Designing a minibinder against RhaR

A methionine on a strand of RhaR, an HTH-type transcriptional activator from Hyphomicrobiales, stands out at this site: a valine, an isoleucine and a tyrosine of the starting 67-residue minibinder all gather around it. Every structure and every effect on binding described here is a computer prediction, not a measurement.

The target sequence is: MLSQFAPAPSGVMMVSRHVEAGVHRLPRAPHHRIMVHASAATRSYCNQAGRYFVRRAGDIDLVPAGEEGGFEAETPFDTMEIVLPSALMERVAAELGGKARTSRFDTRHLLRDQRIEHLARALQSDLDAGASSGPLFAESIGAALAVRLLGLDGPDLVRANRLSDAQLKRVLEHVEAALHEPLSIDRLSRVAGASSSHLRTWFKAAMGVTLHRYVLRRRVERARVLLRRGDLSTSEVAALTGFAHQSHLAHWMRRETGQTPRDLRRARPPKARRAEPDSGDAL

The starting binder is: MDFGAVFAIDIPFDPNQRVPAVAHYEDYKFFFSGRGRNLRVEVYRNSGEFVLSAEARSKDELRRKLR

Co-folded model of the target and the binder:
Amino acid sequence: MLSQFAPAPSGVMMVSRHVEAGVHRLPRAPHHRIMVHASAATRSYCNQAGRYFVRRAGDIDLVPAGEEGGFEAETPFDTMEIVLPSALMERVAAELGGKARTSRFDTRHLLRDQRIEHLARALQSDLDAGASSGPLFAESIGAALAVRLLGLDGPDLVRANRLSDAQLKRVLEHVEAALHEPLSIDRLSRVAGASSSHLRTWFKAAMGVTLHRYVLRRRVERARVLLRRGDLSTSEVAALTGFAHQSHLAHWMRRETGQTPRDLRRARPPKARRAEPDSGDAL
Amino acid sequence: MDFGAVFAIDIPFDPNQRVPAVAHYEDYKFFFSGRGRNLRVEVYRNSGEFVLSAEARSKDELRRKLR
């Protein structure tokens, strides 16, 4: 619906909205967006990342110019969006010097950053009070935000408390490619380019489950596919999916799906069990 | 002033919006309301002075009314 030739904003813009549950699209735009979650926690599925996120008040998503988004939110939520014109980012990058700074602003999910949060709140407070200084304050806050965004991948931002999309993508791709092998936190930390403690903490924050649980879920899901084909024994499937033996696979498959390998080999559609009483309490 | 620039960010005509969206741009604030084919905007200076209001059946019509 948005025209590809709609005028780009020449200045900083802030938008407060209430978003209903359901499917939402964020079309590509010529400007950068900072989105701050402003309400109770909301779980949403992100199409670009192919996974769920739980956003809480103060969690920040960054969407650079030219990127798009899409998500399905399970509950309504409030958001504050700050629009930074590309020209502002370019001017700030020039002031900071060096071509290296102009290339270091990635899409981010669930970022927690005190400077961004405080700057966003200051802008909100000024606008709520009537912005008596005119647009100068908003432009000054926008410049400060731009400085912070361009520095997110610098040495100071190695202390940033969230995985970037690029870091997370590398971890997820490695997990998928190496499910049949031992997956150590040390190896995954090197893949991510983050310390082991940061990876553990921020993976859980980003994905809603621990790294260990995520790996098990992926292994179980791949095993389900192989078992339904019927070409391989349960022992062979366990080996191909990184389980120590078939009893280990059966334990985790039952825990994660409510079905055993035997159930899947006897070939009933998995969805038939949805109305079953008390399947979630299989202690 | 070309208020139409505010539409570059695709505000608030997502059919899932139920409450007004508020945008701040330059020395103005924009209160968007409505849904579907019943769209409305009220524009004030940041000082609180009323500037204009407009209603339209589409985003494109509303944008044209804002210039």

Each step mutates the best design so far, called the reference, and is compared with it.

What is A23G+Y25R likely to do to binding? It is predicted to diminish it greatly. Both positions lie on the binder's first strand. A23 only grazes target M14 and V15, but Y25 rests against target P9, G11 and M13 and hydrogen bonds to S10. The variant has no reliable placement on the target. Glycine may loosen the strand and arginine may replace the ring poorly, though this pair cannot separate the two effects.

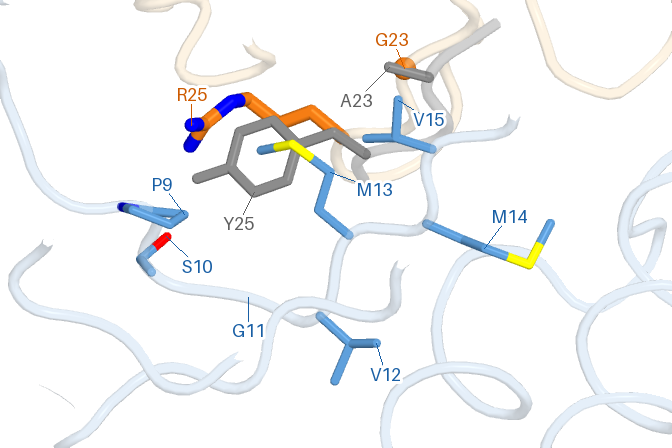
A23G+Y25R near target P9 to V15, with old side chains gray, new ones orange and target residues blue. The close-ups each come from a single predicted structure, whose polar contacts are dashed; the discussion ignores those that don't recur across predictions.

Is A8T+E26D predicted to bind more tightly, and so be worth synthesizing? Probably not, as predicted binding looks unchanged. In the binder's first helix, threonine leans on target P9 just as alanine does. At loop position 26, glutamate brushes target S10, G11, V12 and P135, while the shorter aspartate brushes only V12 and P135. The starting design remains the reference.

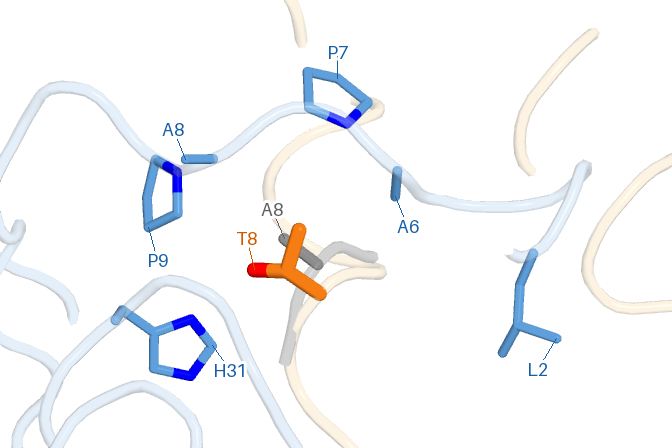
A8T with target A6 to P9, L2 and H31.

Is F13E an improvement over the reference? Yes, a predicted improvement, and it is carried forward. Neither residue at this binder loop position keeps a lasting contact with the target, so the effect appears indirect. Elsewhere, binder P20 gains a backbone hydrogen bond with target H18, and binder D10 gains a salt bridge with target R33, despite also approaching the like charge of target E81.

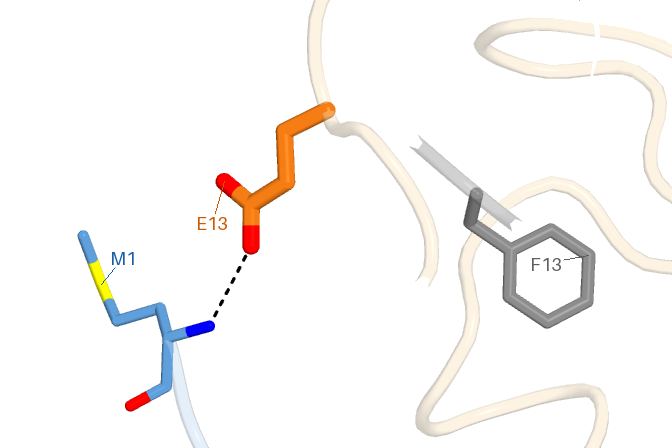
F13E with target M1, the old binder laid onto the new pose.

If Y25I goes into the binder, is the complex more or less stable? Less stable, by prediction. Isoleucine still meets target M13 but gives up tyrosine's contacts with P9 and G11 and its hydrogen bonds to S10. A new bond from binder E26 to target S10 does not make up the difference. This suggests that being hydrophobic is not enough here, and that tyrosine's reach and hydroxyl matter.

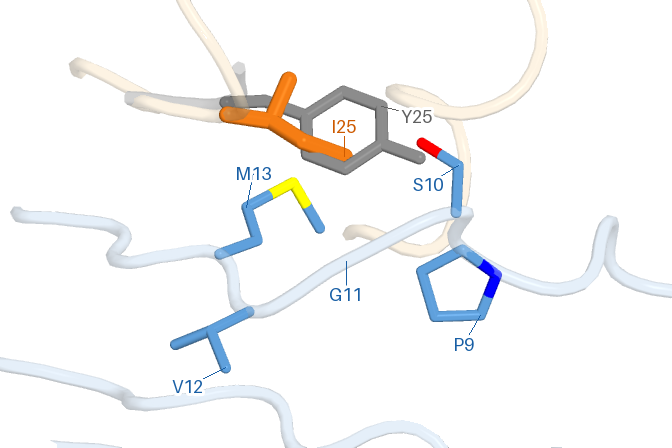
Y25I beside target P9 to M13.

Is R18Y+R63N likely to be harmful to binding? Yes, it is predicted to be. Binder R18, in a loop, lies against target E20, and R63, in the second helix, lies against target A6. Neither replacement holds a contact. The binder shifts, gaining a salt bridge from its E13 to target R25 but losing its A8, I9 and D10 contacts with target P9, V15 and R17. Removing a positive charge beside E20 may contribute, but neither mutation is tested alone.

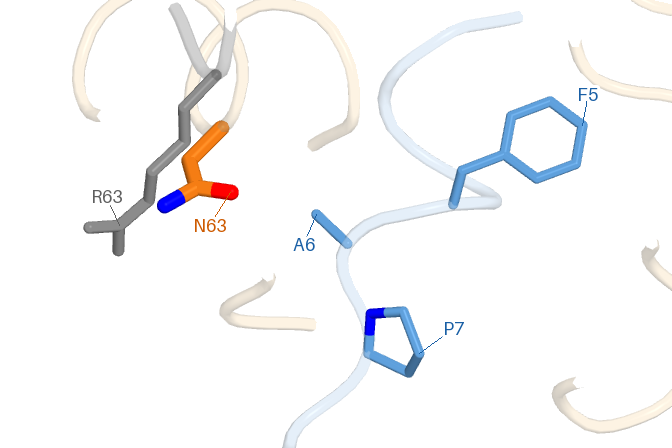
R63N beside target F5, A6 and P7.

What is D2E+R63L expected to do to binding? Likely nothing, going by the prediction. Near the binder's N-terminus, D2 only skims target P7, and glutamate makes no persistent contact. Leucine at 63 lightly touches target F5 and A6, so arginine seems dispensable there. The reference stays as it is.

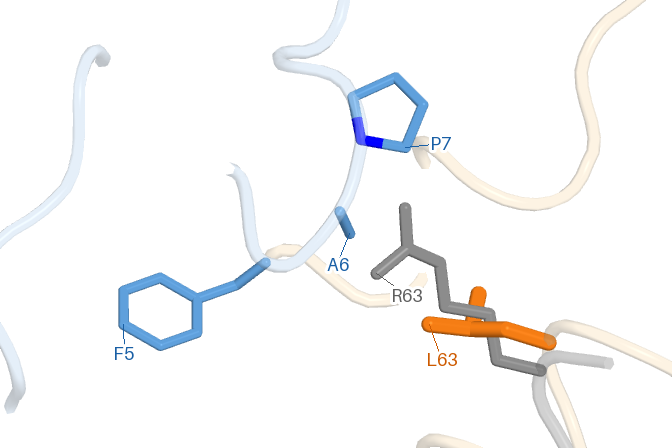
R63L beside target F5, A6 and P7.

Is I9W worth making, judging by its predicted affinity? No, it is predicted to bind worse. Binder I9, in the loop after the first helix, sits against target V15. Tryptophan instead reaches target R17, V19 and L26, and the binder moves. Its A8 leaves target P9, and its D10 loses both a backbone hydrogen bond to target R17 and the salt bridge with R33. The large ring apparently finds room only at its neighbors' expense.

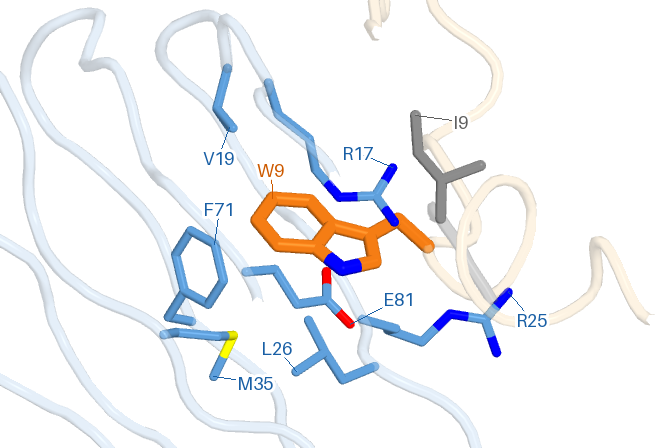
I9W with target R17, V19 and L26, the old binder laid onto the new pose.

Does D2P+F7Y improve on the reference? No, it is predicted to be a large setback. Binder D2 and the first helix's F7 make only glancing contacts with target P7 and A6, respectively, yet the variant has no dependable bound position. Such light contacts do not explain the result.

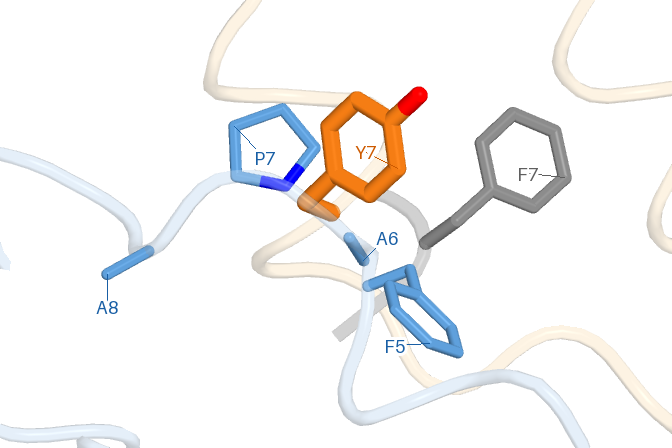
F7Y near target F5 to A8, the variant laid onto the earlier pose.

Would D2E+A21P leave the complex more or less stable? Much less stable, according to the prediction. Binder A21 lies against target R17, on the strand that pairs with the target's, and the variant yields no trustworthy docking. Since D2E is tolerated alongside R63L, proline is the likelier cause: it has no backbone NH and bends strands out of shape.

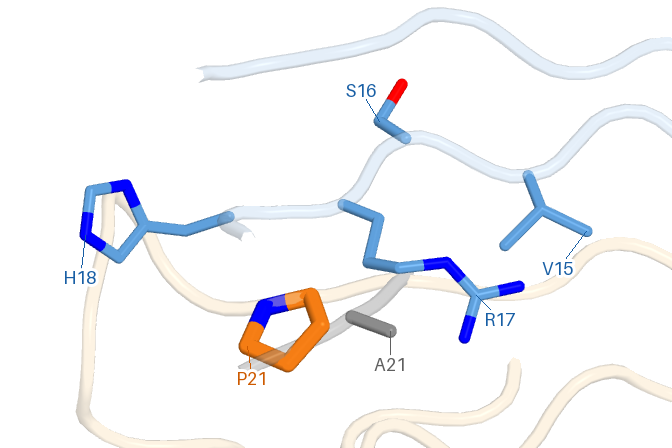
A21P near target V15 to H18, the variant laid onto the earlier pose.

Is P20Y+Y25R likely to hurt binding? Yes, it is expected to. Binder P20, just before the first strand, rests on target H18 and shares a backbone hydrogen bond with it. The variant docks differently, with Y20 bonding to the backbones of target M14 and L123 and nestling against L123, L127, A131 and A138. Binder R25 retains none of tyrosine's contacts, which fits the earlier losses at that position without isolating the cause.

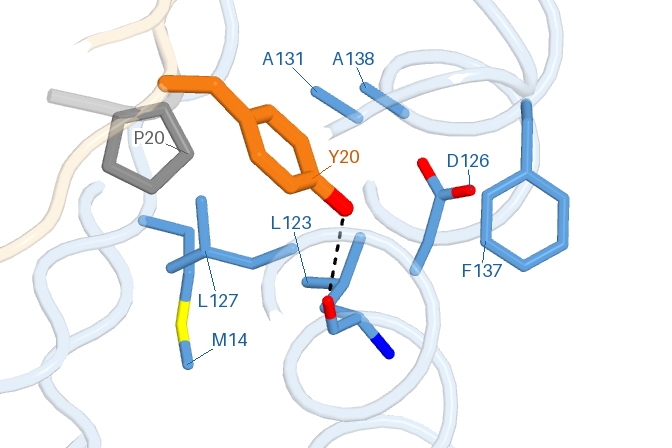
P20Y with target M14, L123, L127, A131 and A138, the old binder laid onto the new pose.

What should H24N+K59S do to binding? It is predicted to weaken it sharply. On the binder's first strand, H24 pairs its backbone with target M14 and presses against L127, while K59, in the second helix, has no regular target partner. No credible complex emerges. Losing the ring against L127 is a plausible reason, although K59S could affect the binder's own fold.

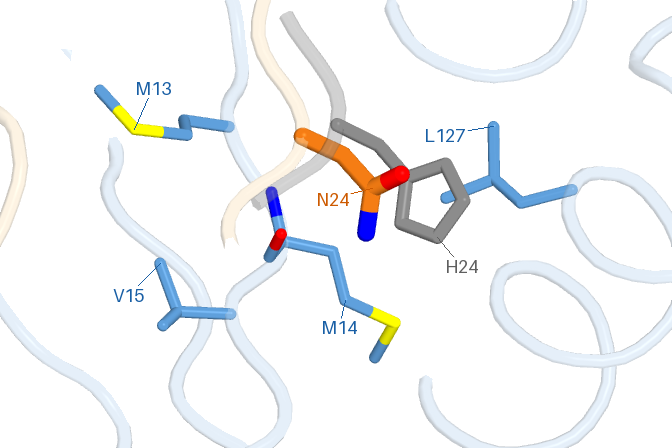
H24N near target M13, M14, V15 and L127, the variant laid onto the earlier pose.

Does the computed binding of A5E+E26R make it worth synthesizing? Yes, it is predicted to bind more tightly, and both mutations join the reference. In the binder's first helix, A5 only brushes the target, whereas glutamate lies against target P9 and hydrogen bonds to the side chain and backbone of S10. Binder R26 also bonds to S10, which E26 merely grazes. Binder Y25 leaves target P9 but gains contact with V12 and a bond to the G11 backbone. Long polar side chains seem to suit this target loop, though the credit cannot be divided.

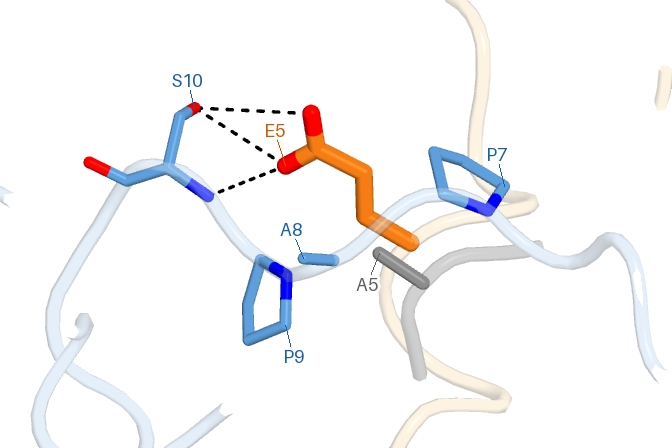
A5E beside target P7 to S10.

Is Q17P+A21T an improvement over the reference? Yes, the prediction improves, and both are kept. Proline in the binder's loop gives up Q17's hydrogen bond to the target V23 backbone, while T21 touches target V15, S16 and R17 as lightly as alanine does. Binder R18 and R35 lose salt bridges with target E20, but binder N16 now hydrogen bonds to it. Binder V19 settles on target H18, and binder N46 moves from target A131 to S132. Proline may stiffen the loop and threonine may favor the strand, but the contacts alone do not settle it.

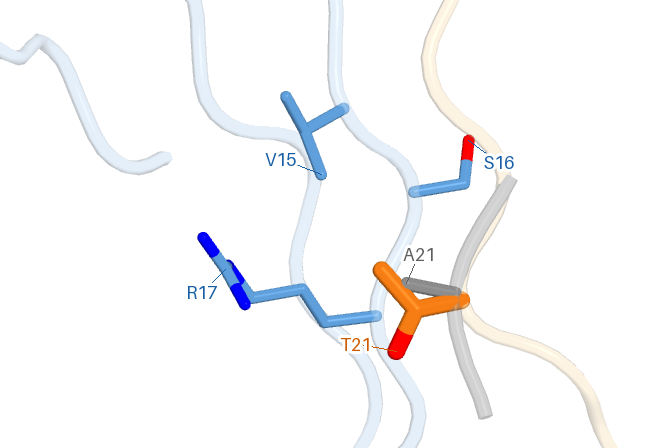
A21T beside target V15, S16 and R17.

With N16S+F31V, is the complex more or less stable? About equally stable, as modelled, so the reference is unchanged. Serine in the binder's loop drops N16's bond to target E20, suggesting that this bond is not essential. Position 31, on the binder's second strand, has no sustained target contact with either residue. Binder N46 returns from target S132 to A131.

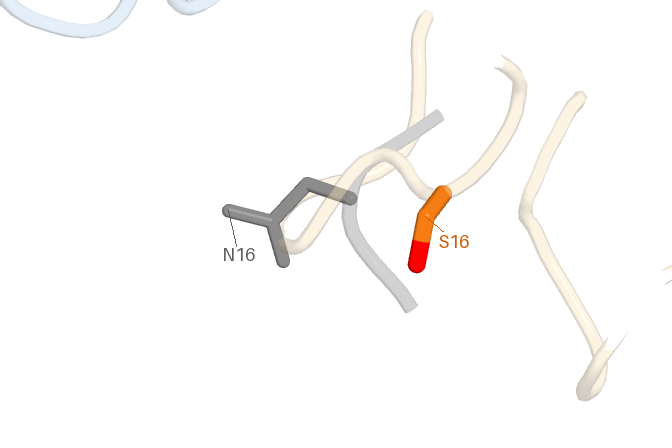
N16S, with the old binder laid onto the new pose and no target residue close enough to draw.

The best design overall carries A5E+F13E+Q17P+A21T+E26R. It is predicted to bind far better than the start, with a confidently modelled interface.

Its sequence is: MDFGEVFAIDIPEDPNPRVPTVAHYRDYKFFFSGRGRNLRVEVYRNSGEFVLSAEARSKDELRRKLR

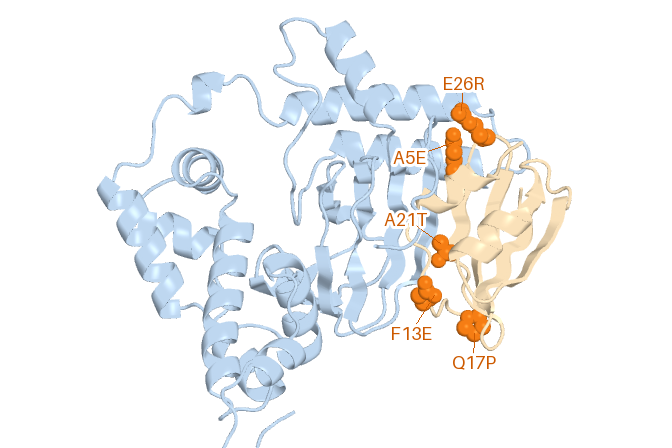
The final complex, with the target pale blue, the binder pale orange and side chains that differ from the start as orange spheres.

For this target, the predictions favor a binder strand whose V22 and H24 pair with the backbone of target S16 and M14. They favor keeping histidine at 24 against target L127, tyrosine at 25 along target S10 to M13, and a moderately sized hydrophobic residue such as I9 against target M13 and V15. Long polar side chains that reach target S10, here binder E5 and R26, do well together, as do binder P17 and T21, and glutamate is preferred to phenylalanine at binder position 13. The predictions argue against great bulk at binder position 9, replacing its Y25, and probably proline or glycine within the pairing strand.